# Nanobody substitutions against an AsnC family regulator from Loktanella

The target is an AsnC family transcriptional regulator from Loktanella, or possibly one domain of it.

Target sequence: MTTCVFVQIRCTPGTTYDVADAIALREIHSELYSTSGDFDLLMKAYVPTDRDVGHFINESVAGIKGIERTLTTLTFKAF

Starting nanobody, numbered sequentially along the chain: DVQLVESGGGLVQPGGSLRLSCAASESNFRYLTMAWYRQGPGEQRELVAVITFRGKIRYADSVKGRFTISRDNAKNMVYLLMSNLRPEDTAVYYCNRGRYGPWGQGTQVTVSS

The two are predicted to dock like this:
Amino acid sequence: MTTCVFVQIRCTPGTTYDVADAIALREIHSELYSTSGDFDLLMKAYVPTDRDVGHFINESVAGIKGIERTLTTLTFKAF
Amino acid sequence: DVQLVESGGGLVQPGGSLRLSCAASESNFRYLTMAWYRQGPGEQRELVAVITFRGKIRYADSVKGRFTISRDNAKNMVYLLMSNLRPEDTAVYYCNRGRYGPWGQGTQVTVSS
Repeated sequence: MTTCVFVQIRCTPGTTYDVADAIALREIHSELYSTSGDFDLLMKAYVPTDRDVGHFINESVAGIKGIERTLTTLTFKAF
Repeated sequence: DVQLVESGGGLVQPGGSLRLSCAASESNFRYLTMAWYRQGPGEQRELVAVITFRGKIRYADSVKGRFTISRDNAKNMVYLLMSNLRPEDTAVYYCNRGRYGPWGQGTQVTVSS
């Protein structure tokens, strides 16, 4: 069983598309968008319910160059 | 709403080749990462190849060197050229934007003498 999360990702300037490629090649996301504002990418992902969400996300993106910061938003119910 | 239609499967002898096609109806296809998956009898669905919108590619180790993924953004098509086919490549092949559903009907590839 999984839970849906949204992860905002801030990238080093000039690296956003390289980061997006790395995420896609690792098949981390169900959806991935470029965004405006303080973050550069928005990722929808599913995390196993028996795993720590923060640890799971950090492990998933480990080693991807260009990620400066992530902000994970948990979801509880889809309408 | 995106619809993906797989085609090109069939019966082929070991060592043979096939080219699978995936037709997408999505107008933003050129910005999508696309992938091929397969599921053999009694097995879990597995990644075969992924191609990002920038053309970066990754293959499963089991098919590296034998299969080639490509895309044609003008025609909204993704292809999988399969060469030197083996019986263990027998599976239903699916095209999708990632490992999450929903899944189409796929196209059957059977490698048998």

Every structure and outcome here comes from computational prediction, and none has been measured in an assay.

## R99Y

Q: The binder's Arg99, in CDR3, hydrogen-bonds to the backbone of target Glu27. True or false: compared with the starting design, R99Y changes predicted binding very little.

A: False; predicted binding deteriorates, and the starting sequence remains the working design. The variant cannot be placed reliably on the target, so its contacts are unknown. A bulky aromatic ring may fit poorly at this point in the loop.

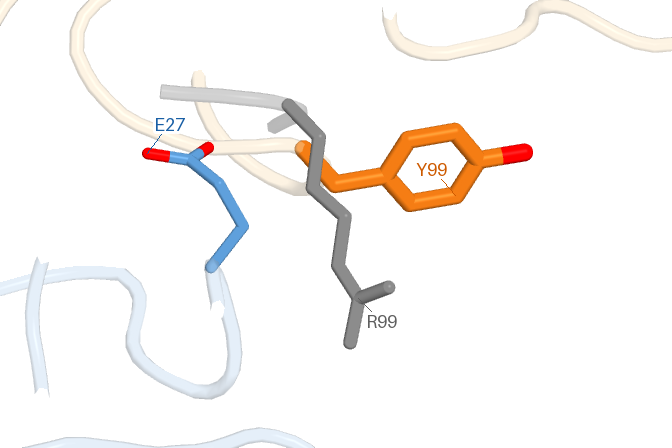
R99Y beside target Glu27, with the old side chain in gray, the new one in orange and the target in blue. Each close-up shows one of several predicted models, with close polar atoms joined by dashes; the text follows the consensus of the predictions, so the two can differ.

## Y100T

Q: The binder's Tyr100, also in CDR3, rests against target His29, Ser30 and Tyr46. Does Y100T weaken predicted binding?

A: Yes, it does, and it is discarded. No dependable complex emerges. Threonine keeps a hydroxyl but is short and branched, so it probably cannot cover the surface that the flat ring spans.

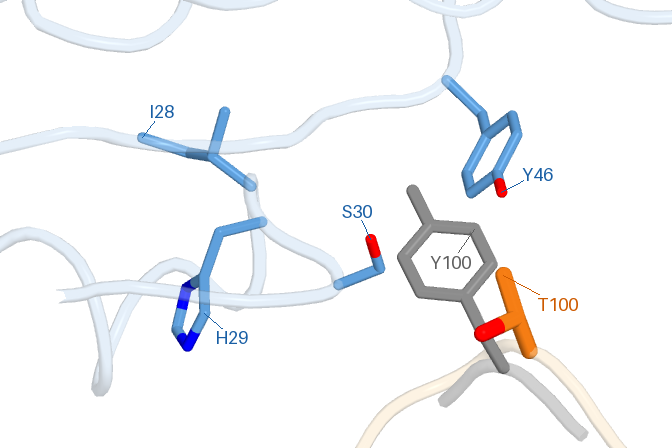
Y100T with target Ile28, His29, Ser30 and Tyr46.

## R99E and Y100W

Q: Binder Arg99 bonds to the backbone of target Glu27, while binder Tyr100 lies on target His29, Ser30 and Tyr46. Can R99E with Y100W be regarded as beneficial for predicted engagement?

A: No, the pair is predicted to be detrimental and is dropped. The binding geometry is uncertain. Glutamate could be repelled by target Glu27, and tryptophan could be too large for its site, but their effects cannot be separated.

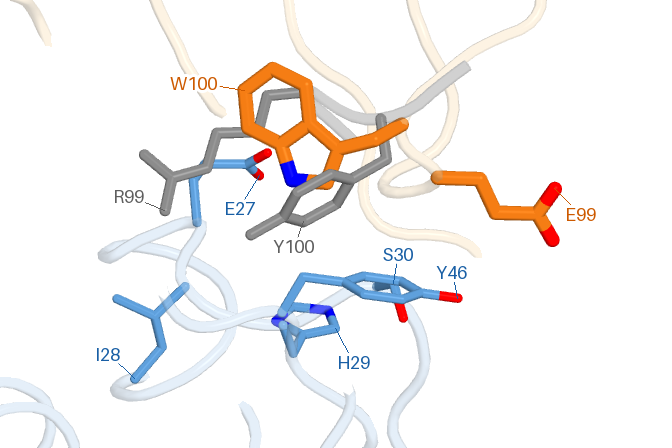
R99E and Y100W with target Glu27, Ile28, His29, Ser30 and Tyr46.

## R58M

Q: In CDR2, the binder's Arg58 lies against target Leu25 and hydrogen-bonds to its backbone. Would the R58M variant be expected to bind more weakly than the working design, or more strongly?

A: More weakly, most likely, so Arg58 stays. The model finds no convincing arrangement. Methionine could still offer greasy contact to the leucine, but its side chain cannot donate a hydrogen bond, which suggests that arginine's polar tip matters here.

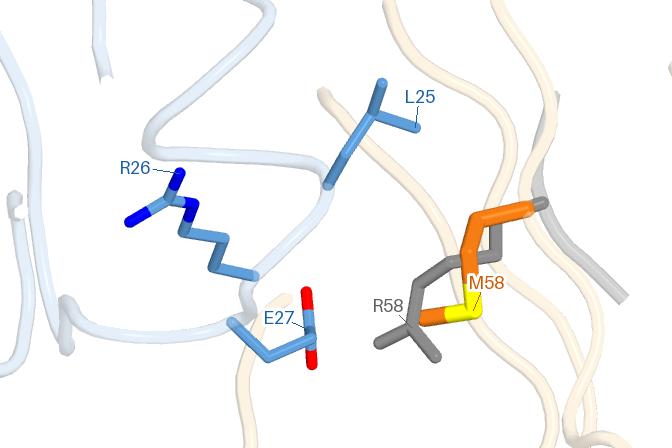
R58M with target Leu25, Arg26 and Glu27.

## R99F

Q: R99F replaces the binder arginine that bonds to the backbone of target Glu27. In short, what is the expected effect?

A: It is expected to diminish binding and is not kept. Again the complex is poorly defined. Phenylalanine and tyrosine fare alike, pointing to the ring they share more than to tyrosine's hydroxyl.

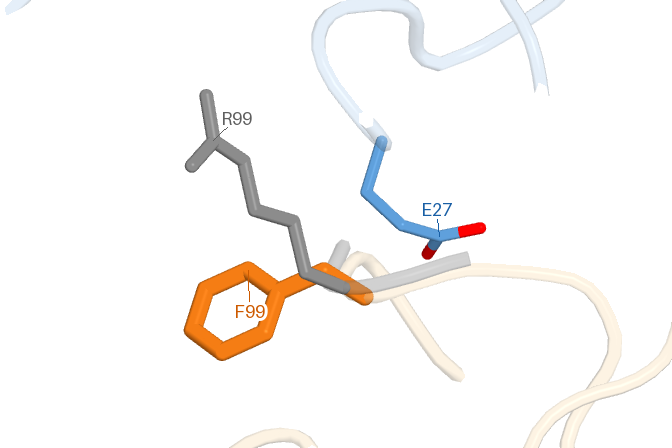
R99F beside target Glu27.

## T52V and Y100D

Q: Binder Thr52, in CDR2, hydrogen-bonds to target Asp21 and touches both it and Leu25. Binder Tyr100 covers target His29, Ser30 and Tyr46. True or false: T52V with Y100D changes predicted binding very little.

A: False; predicted binding worsens, and neither substitution is retained. No trustworthy placement results. Valine has threonine's shape without its hydroxyl, while aspartate puts a small, charged group where a ring was. Either could be responsible.

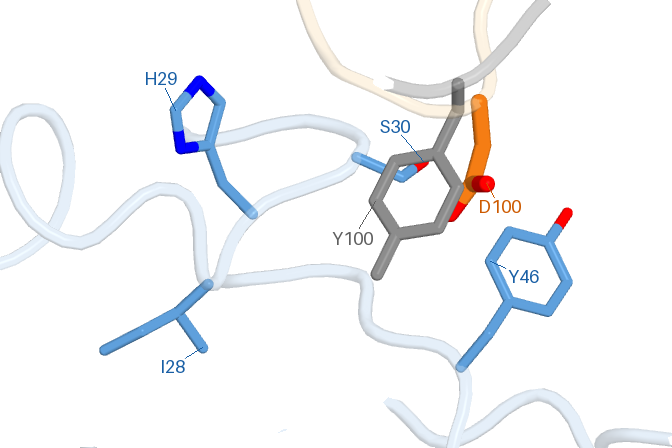
The Y100D substitution with target Ile28, His29, Ser30 and Tyr46.

## T33V and Y100G

Q: Binder Thr33, in CDR1, touches target Ala24, and binder Tyr100 meets target His29, Ser30 and Tyr46. Does combining T33V with Y100G weaken predicted binding?

A: Yes, it does, so the working design is unchanged. The variant's position on the target is unresolved. Glycine removes the whole ring and loosens the loop, making it the likelier cause, although the valine is not tested alone.

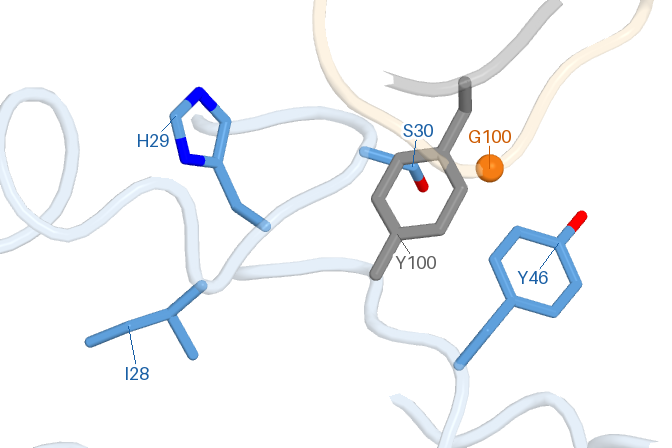
The Y100G substitution with target Ile28, His29, Ser30 and Tyr46.

## T52R

Q: The binder's Thr52 sits against Asp21 and Leu25 of the target helix, hydrogen-bonding to the aspartate. Can T52R be regarded as beneficial for predicted engagement?

A: No, it is predicted to be severely detrimental and is rejected. The model offers no credible complex. Arginine might seem a natural partner for aspartate, but a site that fits threonine probably lacks room for so long a side chain.

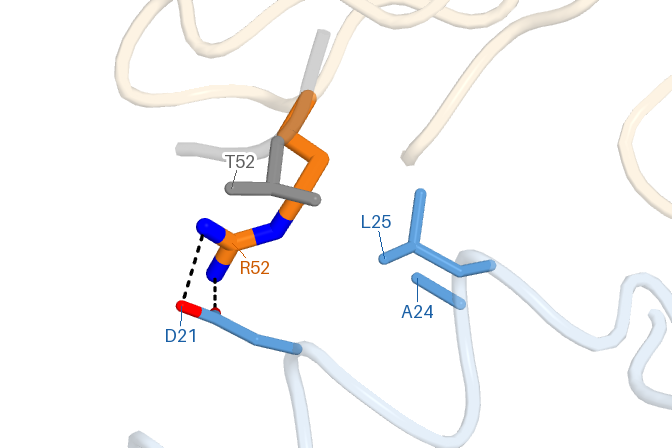
T52R with target Asp21, Ala24 and Leu25.

## K56N and G101R

Q: Binder Lys56, in CDR2, leans on target Asp21 and Leu25, while binder Gly101, in CDR3, makes no consistent contact. Would a variant with K56N and G101R be expected to bind more weakly or more strongly?

A: More strongly, most likely, and it becomes the working design. Asn56 hydrogen-bonds to target Asp21 and still touches Leu25, while Arg101 just grazes target Ser30 and Glu31.

Nearby contacts shift too. Binder Thr52 gains target Ala24, and binder Phe53 gains target Ala20 and Asp21. Binder Val50 loses its packing on target Leu25, and binder Arg54 loses its bond to the target's Tyr17 backbone and its salt bridge to Asp21. The short amide may seat CDR2 better on the helix, but neither substitution can be credited alone.

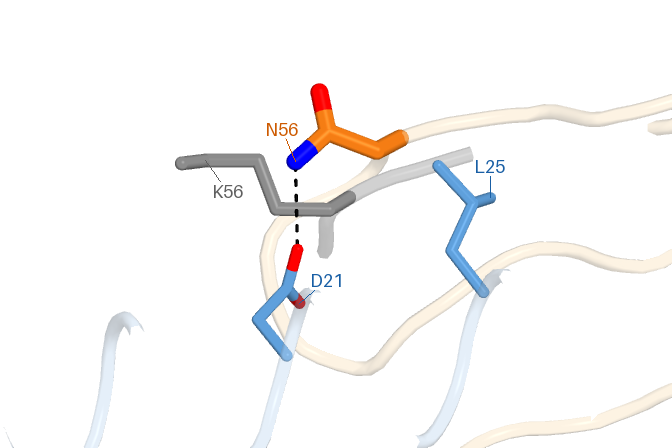
The K56N substitution with target Asp21 and Leu25.

## T52A and Y100F

Q: Binder Thr52 now touches target Asp21, Ala24 and Leu25, still hydrogen-bonding to Asp21, and binder Tyr100 rests on target Ser30 and Tyr46. What is the expected effect of T52A with Y100F?

A: The pair is expected to reduce binding and is set aside. Ala52 touches only target Leu25, whereas Phe100 keeps both of its partners and adds His29. Binder Val50 regains target Leu25, and the backbone of binder Phe53 bonds to target Asp21. Since the ring's contacts survive, the loss of threonine's hydrogen bond and packing is the more plausible cause.

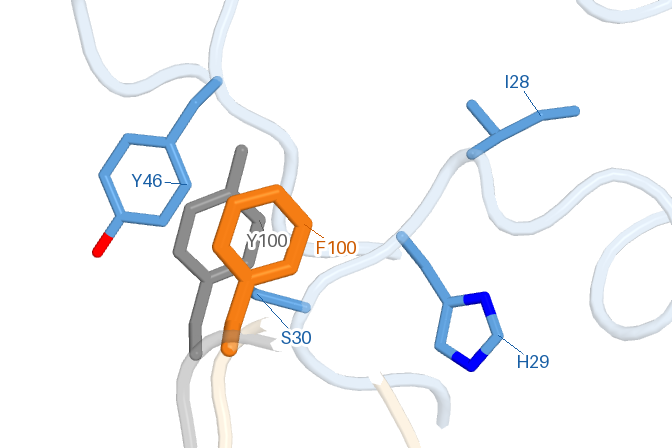
The Y100F substitution with target Ile28, His29, Ser30 and Tyr46.

## R99P

Q: In the working design, binder Arg99 forms a salt bridge with target Glu27. True or false: R99P changes predicted binding very little.

A: True; the prediction is about level, and Arg99 stays. Proline only brushes target Glu27, so the salt bridge appears dispensable here. Proline may compensate by stiffening the loop, or the earlier aromatic variants may have suffered from bulk. Those were made before K56N and G101R, however, so the comparison is imperfect.

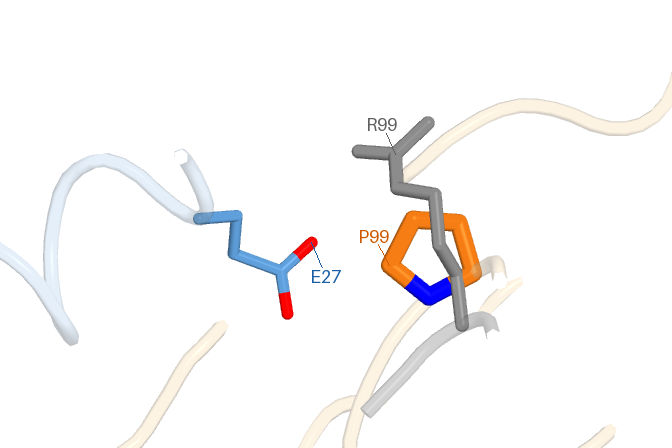
R99P beside target Glu27.

## R54M

Q: Binder Arg54, in CDR2, touches target Tyr17 and Asp21, forms a salt bridge with Asp18, and makes a backbone hydrogen bond to Asp21. Does R54M weaken predicted binding?

A: No, it strengthens it in the model and is carried forward. Met54 keeps the backbone bond and the packing at target Asp21, while binder Arg58 gains a salt bridge to target Glu27. An exposed salt bridge often contributes little because water competes for both charges, so a flexible, neutral side chain may serve better here. The contacts alone do not settle the reason.

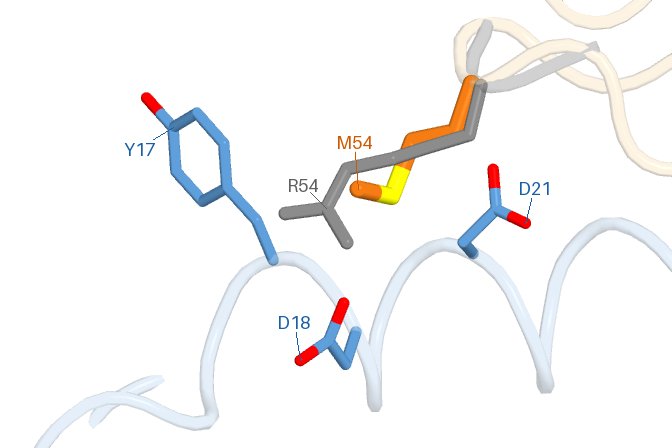
R54M with target Tyr17, Asp18 and Asp21.

## T52I and Y100L

Q: Binder Thr52 bonds to target Asp21 and fits against Ala24 and Leu25, while binder Tyr100 meets target Ser30 and Tyr46. Can T52I with Y100L be regarded as beneficial for predicted engagement?

A: No, the predicted harm is large, and both are discarded. The variant has no reliable docking geometry. Isoleucine adds bulk and removes the hydroxyl at one site, and leucine replaces a flat ring at the other. Both could contribute.

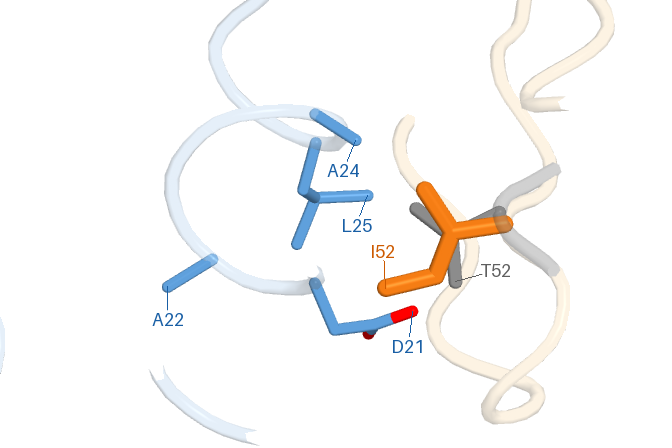
The T52I substitution, overlaid on the working design's pose, with target Asp21, Ala22, Ala24 and Leu25.

## Y100H

Q: The ring of binder Tyr100 lies on target Ser30 and Tyr46. Would the Y100H variant be expected to bind more weakly or more strongly?

A: Probably neither; the two are predicted to be roughly equal, and tyrosine is retained. His100 touches the same two residues, while the salt bridge to target Glu27 passes from binder Arg58 to Arg99. A smaller flat ring seems sufficient.

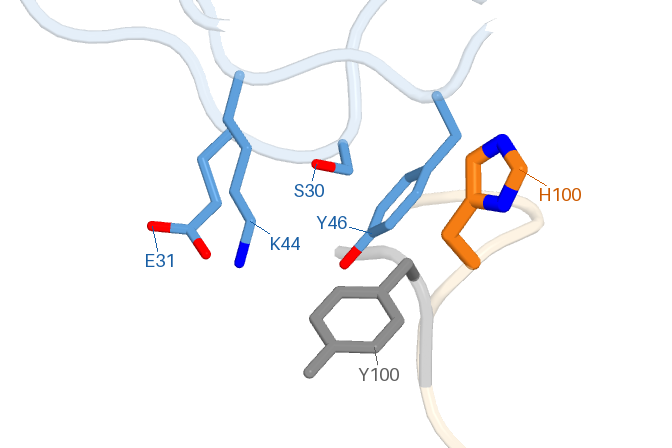
Y100H with target Ser30, Glu31, Lys44 and Tyr46.

## T33M

Q: Binder Thr33 reaches from CDR1 to target Ala24. Briefly, what is the expected effect of T33M?

A: It is expected to enhance binding and joins the working design. Met33 keeps target Ala24 and also reaches Glu27. Binder Met54 picks up target Asp18, binder Val50 loses contact with target Glu27, and binder Arg99 replaces Arg58 in the salt bridge to that glutamate. The longer, unbranched side chain probably fills space between the target's helix and the following loop.

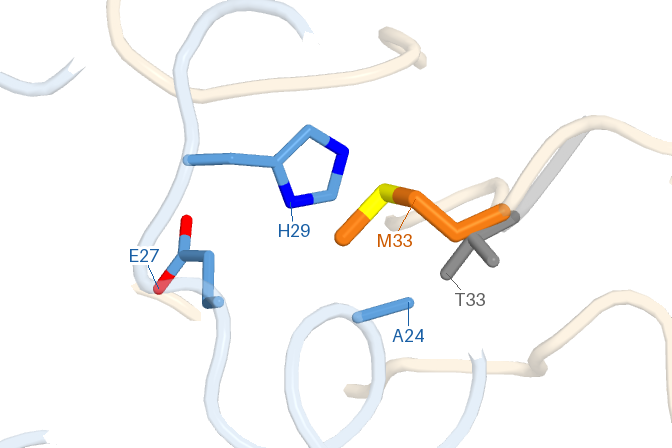
T33M with target Ala24, Glu27 and His29.

## Y100F

Q: Binder Tyr100 still rests on target Ser30 and Tyr46. True or false: Y100F on its own changes predicted binding very little.

A: True; the prediction barely moves, so Tyr100 stays. Phe100 keeps both contacts, while binder Val50 touches target Glu27 and binder Arg58 forms a salt bridge with it. The hydroxyl appears unnecessary. This also points to T52A as the costly half of the earlier pair, though the surrounding sequence has since changed.

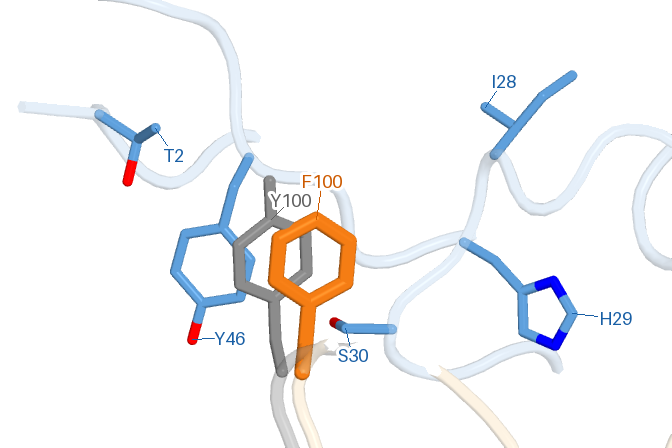
Y100F with target Thr2, Ile28, His29, Ser30 and Tyr46.

## V50A

Q: Binder Val50, in CDR2, makes only glancing contact with target Ala24 and Leu25. Does V50A weaken predicted binding?

A: Yes, it does so sharply, and it is not adopted. Ala50 merely grazes target Leu25. Three other binder residues lose target contacts: Met33 with Glu27, Thr52 with Ala24, and Met54 with Tyr17. Binder Arg58 gains a salt bridge to target Glu27 and binder Tyr100 reaches target His29, but these do not compensate. Valine may brace its neighbours, which would explain why such a lightly touching residue matters so much.

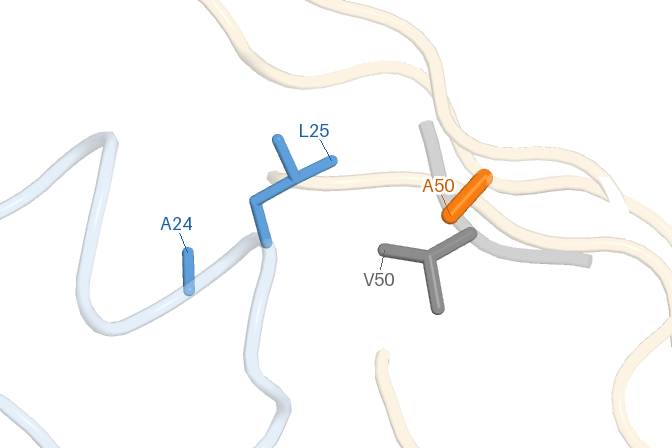
V50A with target Ala24 and Leu25.

## What this target wants from a binder

The best design carries T33M, R54M, K56N and G101R, and is predicted to bind far better than the starting nanobody, with a confidently modelled interface.

Final sequence: DVQLVESGGGLVQPGGSLRLSCAASESNFRYLMMAWYRQGPGEQRELVAVITFMGNIRYADSVKGRFTISRDNAKNMVYLLMSNLRPEDTAVYYCNRGRYRPWGQGTQVTVSS

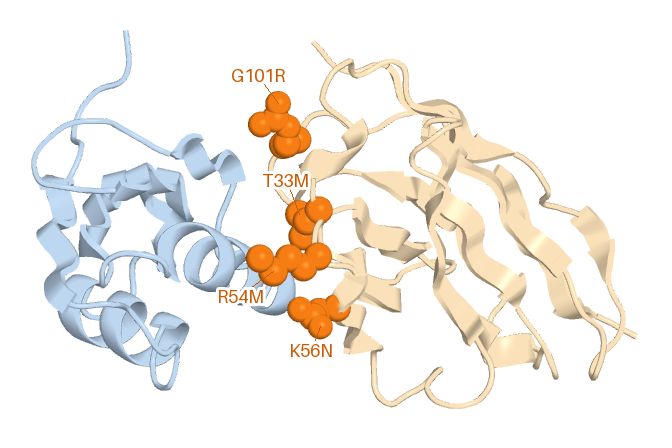
The whole final complex, with the target in pale blue, the binder in pale orange and the side chains that differ from the start as orange spheres.

The predictions favor a close fit of CDR2 along the target helix from Tyr17 to Leu25. Binder Thr52 and Asn56 supply short polar side chains that hydrogen-bond to target Asp21, binder Phe53 and Met54 cover the Tyr17 end, and binder Arg58 bonds to the backbone of target Leu25. Beside them, the predictions favor keeping valine at binder position 50, apparently as support.

Target Glu27 is a second focus, met by the binder's framework residues Tyr37 and Leu47, by Arg99, and by Met33, whose longer reach is favored over threonine. At target Ser30 and Tyr46, the predictions favor a flat ring at binder position 100, whether tyrosine, phenylalanine or histidine. Binder Arg101 ends up bonded to the backbone of target Ser30, though its contribution is never separated from that of Asn56.

The predictions argue against replacing binder Thr52, shrinking Val50, removing the polar tip of Arg58, putting an aromatic ring at position 99, or giving up the ring at position 100. Charge pairing alone is a poor guide on this acidic surface: methionine outperforms arginine at binder position 54, and proline matches it at position 99.